User: What chemical problem does this site on the mRNA interferase from Microbacteriaceae pose for a 94-residue minibinder?

Target sequence: MHRGRIVLVEFDPARGAEQRTTRPAVVVSNHGANAAAECSAYGVITVVPLTGNVRQVRPYQVCVPAERSGRGRDSKAQAEQVRSISVARVVRGLGWLDAELSAALDEALQVHLPL

Starting binder: MSKSKAELLLKAGDAEAKLKDGKVYLIDKKKGKVVSFDSKEMIKIFKELAEGNLSADELDDHFDILIEIAKADNLPPEVVESIKKLQKEVKKKQ

Co-folded model of the target and the binder:
């Protein structure tokens, strides 16, 4: 599991939502944290969800073109929805962000979480 | 001895998806064509489709994910074709 990996994740329902959904997400936790999580049955990683709804991209979001991610369609990384998940919730790998998109996501995260 | 019943997951036009014994069967009733797969990952996605609570964008995302998995796992092209047919029929009902 590496930072910038696009993975398919089973998310728990949000408050007010009725069902768990399986959605793509980008791994954003550091290498040491990811490696430690993979060595544990209960390890935790941090991800940013992707959505196919690309109609409006806010400063805390990143458009991820299909041709640059190994995905079948354009998507939007929603840094405002950054969250921890159990590594056991990762279903499979889907693709990768390139370095430019990873840097854009870093910037979007800093807009949302000024560090 | 024991005979399990198939569970209908989706039906649109002449296309159906059924789950039986850990496999999803995609059925084209008009042509009498059937394909199947036993990917647990794809079955999970199909069950979410069957629940009917997805928006139009989420529905398209789920079908795209199914096609991506089928191609990545080198499933027969007729499985991908059957998924695309089901998507087309489902979208006609929207």
């Amino acid at each position: 599991m590496h930072r910038g990996r696009i993975v398919l994740v089973e998310f728990d329902p949000a408050r007010g939502a009725e069902q768990r959904t399986t959605r793509p997400a980008v791994v954003v936790s550091n290498h040491g944290a990811n490696a430690a999580a993979e060595c544990s049955a209960y390890g935790v990683i941090t991800v940013v969800p992707l959505t196919g709804n690309v109609r409006q991209v806010r400063p805390y979001q990143v458009c991820v073109p299909a041709e640059r991610s190994g995905r079948g369609r354009d998507s939007k990384a929603q840094a405002e929805q950054v969250r921890s998940i159990s590594v056991a919730r990762v279903v499979r790998g889907l693709g990768w962000l390139d370095a430019e998109l990873s840097a854009a996501l870093d910037e979007a995260l800093q807009v949302h979480l000024p560090l | 001895m024991s005979k399990s019943k198939a569970e209908l997951l989706l039906k649109a036009g002449d296309a159906e998806a059924k789950l039986k014994d850990g496999k999803v069967y995609l059925i084209d009733k008009k042509k009498g064509k059937v394909v199947s797969f036993d990917s647990k990952e794809m079955i999970k996605i199909f069950k979410e489709l069957a629940e009917g609570n997805l928006s139009a964008d989420e529905l398209d995302d789920h079908f795209d994910i199914l096609i991506e998995i089928a191609k990545a796992d080198n499933l027969p092209p007729e499985v991908v074709e059957s998924i695309k047919k089901l998507q087309k029929e489902v979208k006609k009902k929207q």

Reply: The site mixes arginine-rich loops with strands bearing charged, polar and hydrophobic side chains. The binder, which faces it with two helices, has to complement the charges, cover the nonpolar patches and replace the hydrogen bonds that buried polar groups would otherwise make to water. Every structure and binding verdict here is a computed prediction, not a measurement.

User: Each candidate is compared with the best so far, the parent sequence. Tag the E48Q variant: better, worse or tie.

Reply: A predicted tie, so the parent sequence stays. Binder Glu48, in the first helix, rests against target Thr21 and Thr22 and hydrogen-bonds to the backbone and side chain of Thr22. Glutamine keeps those bonds and adds one to the target's Arg20 backbone. Binder Asp57 and Asp61 also gain bonds to target Asn53 and Thr51, without net benefit.

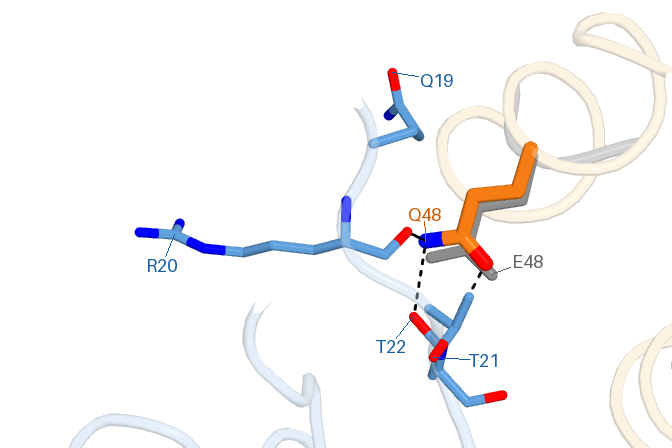
E48Q, with the old side chain gray, the new one orange and target Gln19 through Thr22 blue. Here and below, any dashes link polar atoms that lie close in one sampled model; some don't hold up in repeat predictions, and the text doesn't count them.

User: Is binding impaired by D73A?

Reply: Yes, severely, in the prediction. Binder Asp73, in the second helix, forms a salt bridge with target Arg92. Alanine cannot, and the model finds no reliable placement for the binder, suggesting that this charge pair is an anchor.

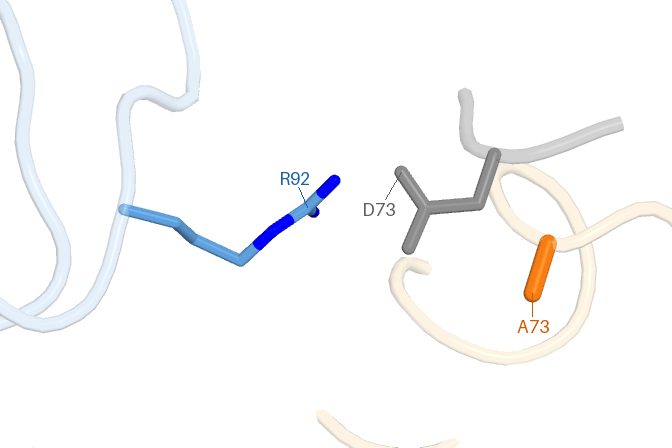
D73A beside target Arg92.

User: Briefly: E48R and binding?

Reply: It is predicted to impair it greatly. No dependable complex emerges. Arginine is longer, positive and a hydrogen-bond donor, so it probably cannot replace glutamate as an acceptor for target Thr22.

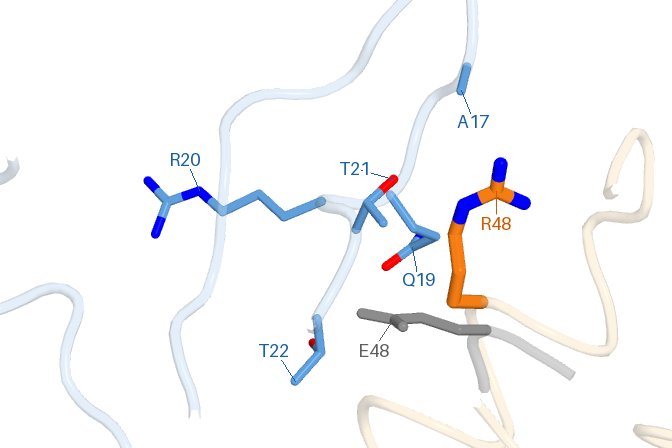
E48R with target Ala17 and Gln19 through Thr22.

User: Does D61H leave binding better or worse than the parent sequence?

Reply: Worse, as modelled. Binder Asp61, in the second helix, bonds to the target's Gly52 backbone and pairs with its Arg73. With histidine the binding mode is uncertain; the ring may be too bulky between these loops.

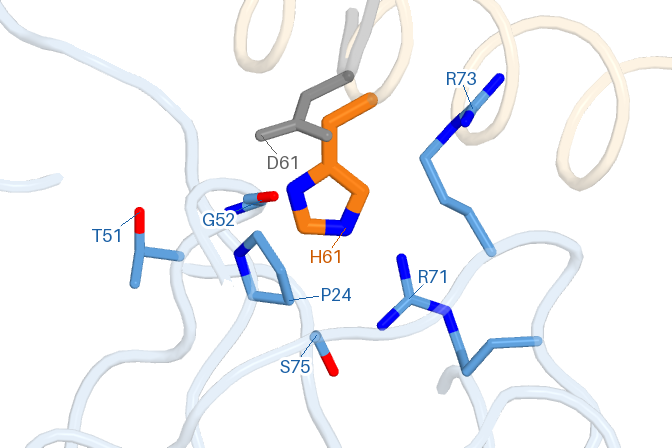
D61H near target Thr51, Gly52, Arg71 and Arg73.

User: Weaker or stronger: the binder with E48T?

Reply: Weaker, by prediction, and without a trustworthy bound structure. Threonine can hydrogen-bond, but is probably too short to reach target Thr22 as glutamate does.

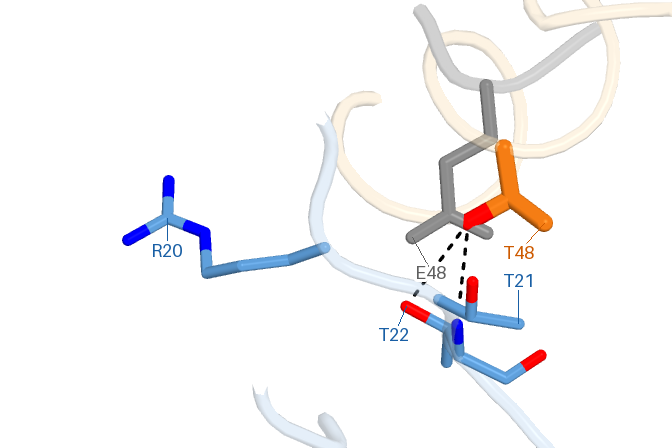
E48T with target Arg20, Thr21 and Thr22.

User: Would K47Q be a step backward?

Reply: More like standing still, for predicted binding. Neither lysine nor glutamine at this first-helix position keeps in touch with the target, which likely explains the indifference. The swap is not kept.

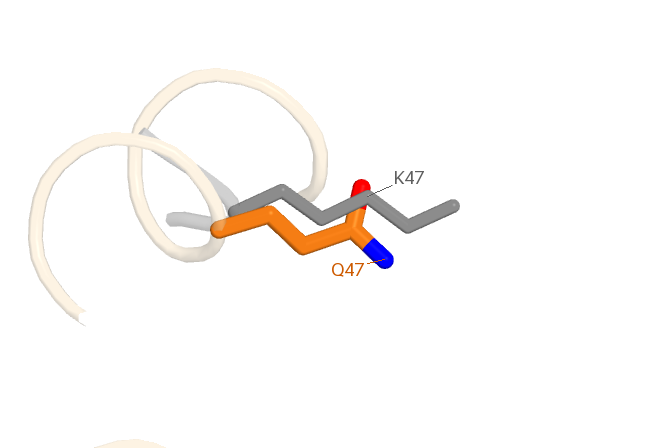
K47Q, with no target residue close enough to draw.

User: Better, worse or tie for D61S?

Reply: A computed tie, leaving the parent sequence unchanged. Serine gives up the links to target Gly52 and Arg73, and binder Asp57 loses its salt bridge to target Arg55. The contacts don't explain why this costs so little, but it suggests that histidine's trouble is size more than lost charge.

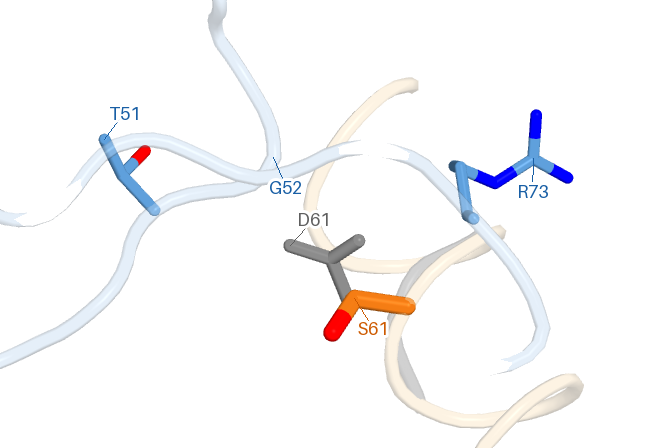
D61S with target Thr51, Gly52 and Arg73.

User: Is binding impaired by E41D?

Reply: No, predicted binding is enhanced, and this candidate becomes the parent sequence. Binder Glu41, in the first helix, touches target Val91 and forms a salt bridge with Arg92. Aspartate, one methylene shorter, keeps both and also lies against that arginine, perhaps seating the helix closer. Binder Lys44 now reaches target Val91, and binder Asp57 bonds to target Asn53, although binder Glu48 comes near the like-charged target Glu10.

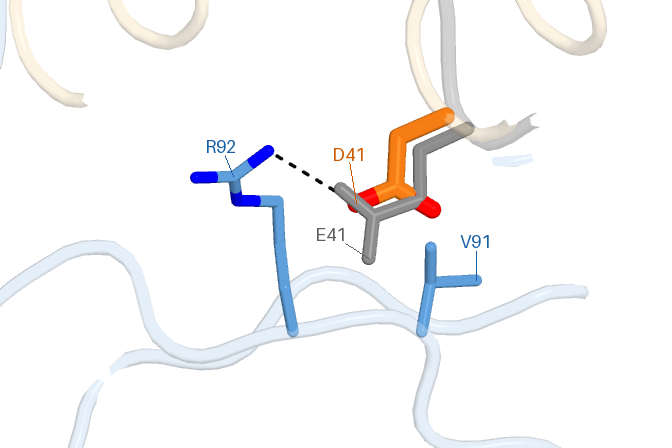
E41D beside target Val91 and Arg92.

User: Briefly: E48Q, now alongside Asp41?

Reply: It sharply impairs predicted binding, despite the earlier tie. Glutamine still hydrogen-bonds to target Thr22 but no longer nestles against it. Binder Lys44, Asp57 and Glu68 lose packing with target Val91, Asn53 and Gly72 respectively, while binder Ile65 gains target Pro24. This scattered loosening may contribute. A swap tolerated in one sequence need not be tolerated in another.

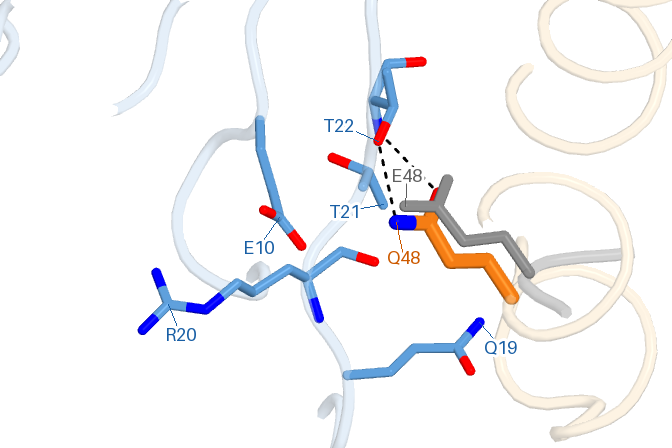
E48Q with target Glu10 and Gln19 through Thr22.

User: Tell me whether E48Y binds better or worse than the parent sequence.

Reply: Much worse, the model predicts, and it cannot settle on a complex. Tyrosine's large ring probably fits poorly where the carboxylate meets target Thr22.

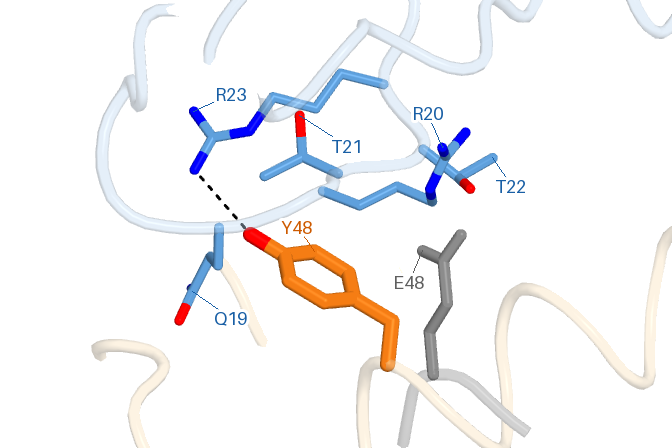
E48Y with target Gln19 through Arg23.

User: Weaker or stronger with E48H?

Reply: Far weaker, as computed, with the binder's placement in doubt. Histidine should remove any repulsion from target Glu10, but its ring presumably cannot reproduce glutamate's bonding geometry at target Thr22.

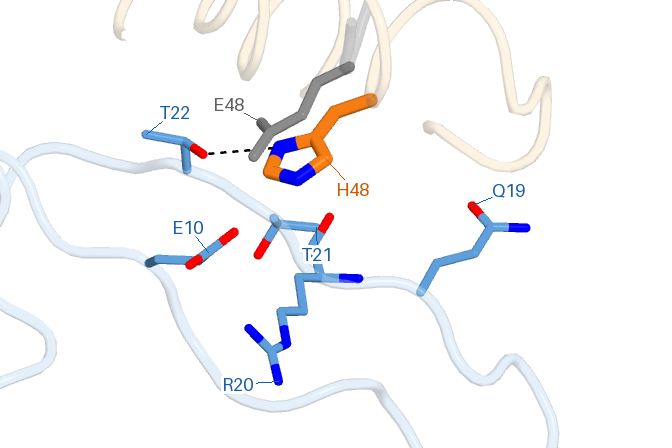
E48H near target Glu10 and Gln19 through Thr22.

User: Would E48A set this binder back?

Reply: Yes, predicted binding worsens greatly. Alanine only grazes target Arg20, and the bonds to Thr22 vanish; a new contact between binder Ile65 and target Pro24 does not compensate. Since a small residue also fails, crowding alone is unlikely to explain this position's sensitivity.

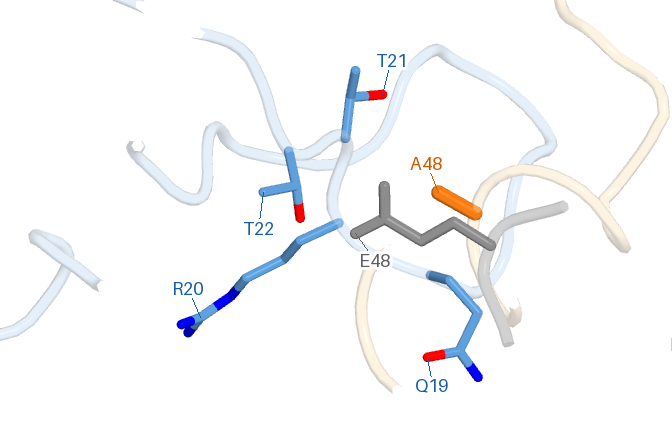
E48A with target Gln19 through Thr22.

User: How would you tag A72I: better, worse or tie?

Reply: Better, by prediction, so it joins E41D in the parent sequence. Binder Ala72, in the second helix, only brushes target Arg92. Isoleucine reaches target Leu94, plausibly burying more hydrophobic surface. The close approach of binder Glu48 to target Glu10 also disappears.

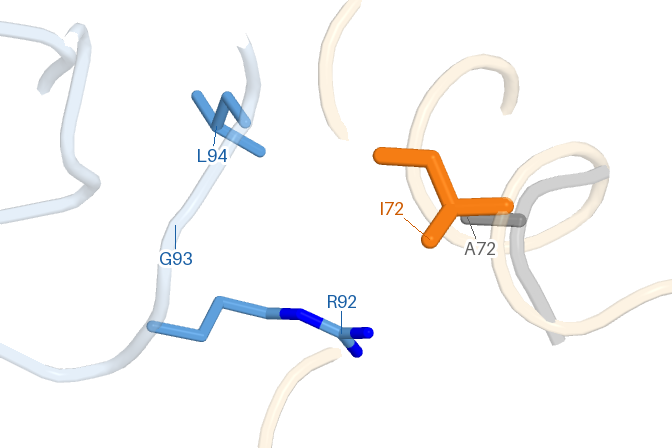
A72I with target Arg92, Gly93 and Leu94.

User: Does E48L impair binding?

Reply: Yes, heavily, in the model, which yields no convincing complex. Leucine offers nonpolar surface, but its side chain cannot hydrogen-bond to target Thr22 and may leave polar groups there without partners.

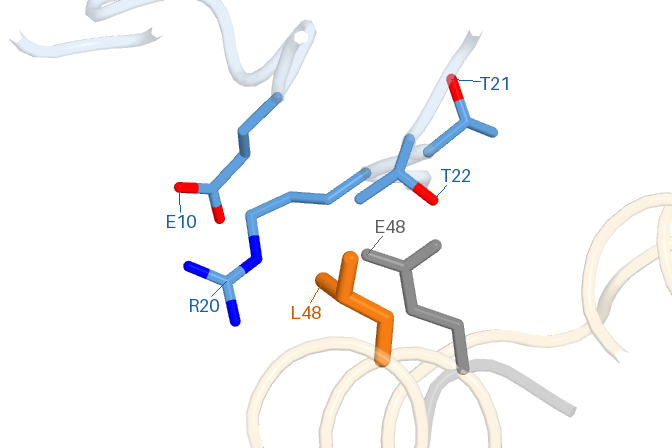
E48L near target Glu10 and Arg20 through Thr22.

User: In short: E68D and binding?

Reply: It improves predicted binding and is carried forward. Binder Glu68, in the second helix, lies against target Arg71 and Gly72, pairing with the arginine and bonding to the glycine backbone. Aspartate keeps all but the glycine packing. No contact is gained, but the shorter chain may sacrifice less flexibility to make the same bonds.

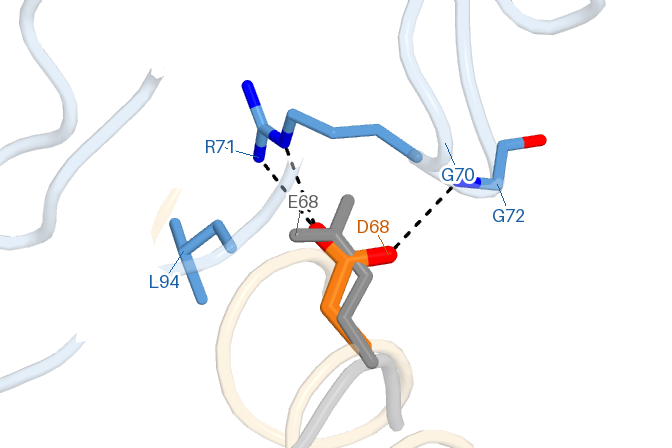
E68D with target Gly70, Arg71, Gly72 and Leu94.

User: Does I72F leave binding better or worse than the parent sequence?

Reply: Worse, as predicted, so the binder keeps Ile72. Both side chains meet target Leu94, so the contacts don't explain the difference. A flat, larger ring may suit this patch less well than a branched aliphatic chain.

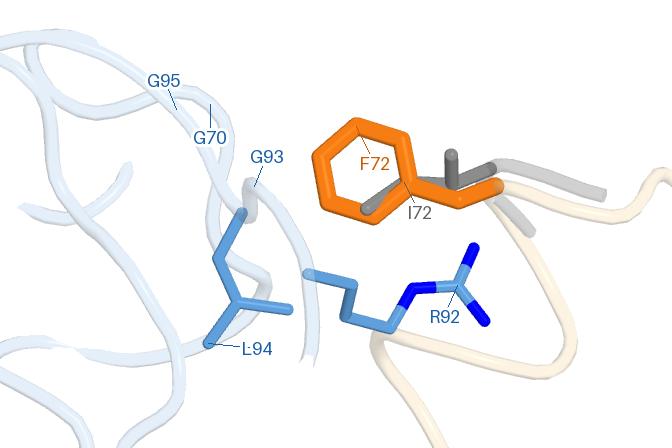
I72F with target Gly70 and Arg92 through Gly95.

User: Weaker or stronger: the candidate with E51A?

Reply: Neither, in the prediction, and the parent sequence stands. Binder Glu51, in the first helix, only skims target Gln19, and alanine makes no lasting contact, so there seems little to lose.

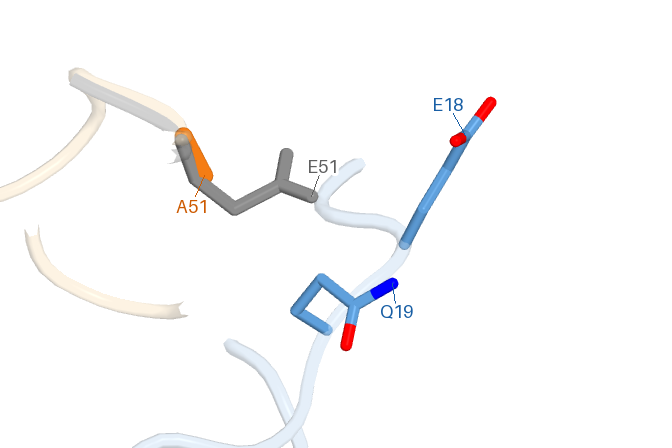
E51A beside target Glu18 and Gln19.

User: Which candidate ranks highest overall?

Reply: The one carrying E41D, A72I and E68D. Its predicted binding is far better than the starting binder's, and its interface is modelled with confidence.

Its sequence: MSKSKAELLLKAGDAEAKLKDGKVYLIDKKKGKVVSFDSKDMIKIFKELAEGNLSADELDDHFDILIDIAKIDNLPPEVVESIKKLQKEVKKKQ

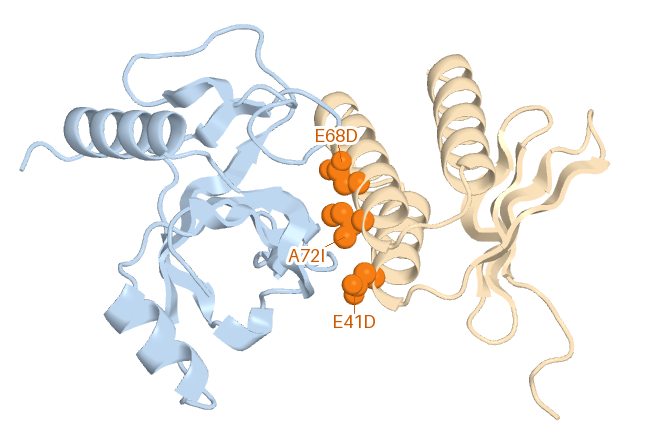
The whole final complex, with the target pale blue, the binder pale orange and the side chains changed by E41D, E68D and A72I as orange spheres.

User: What does this target want from a binder?

Reply: The predictions favor acids facing its arginines: binder Asp41 and Asp73 at target Arg92, and binder Asp68 at target Arg71. Aspartate beats glutamate at 41 and 68. Position 48 favors glutamate bonded to target Thr22; only glutamine matches it, and only in the starting sequence. Position 72 favors isoleucine against target Leu94 over both alanine and phenylalanine.

Binder Lys44, Asp57 and Asp64 add salt bridges, and binder Ile45, Ile65 and Ile69 add packing, though no swap tests them. Binder positions 47 and 51 accept the swaps tried, and 61 tolerates serine. The predictions argue against histidine at 61, removing the carboxylate at 73, or replacing Glu48.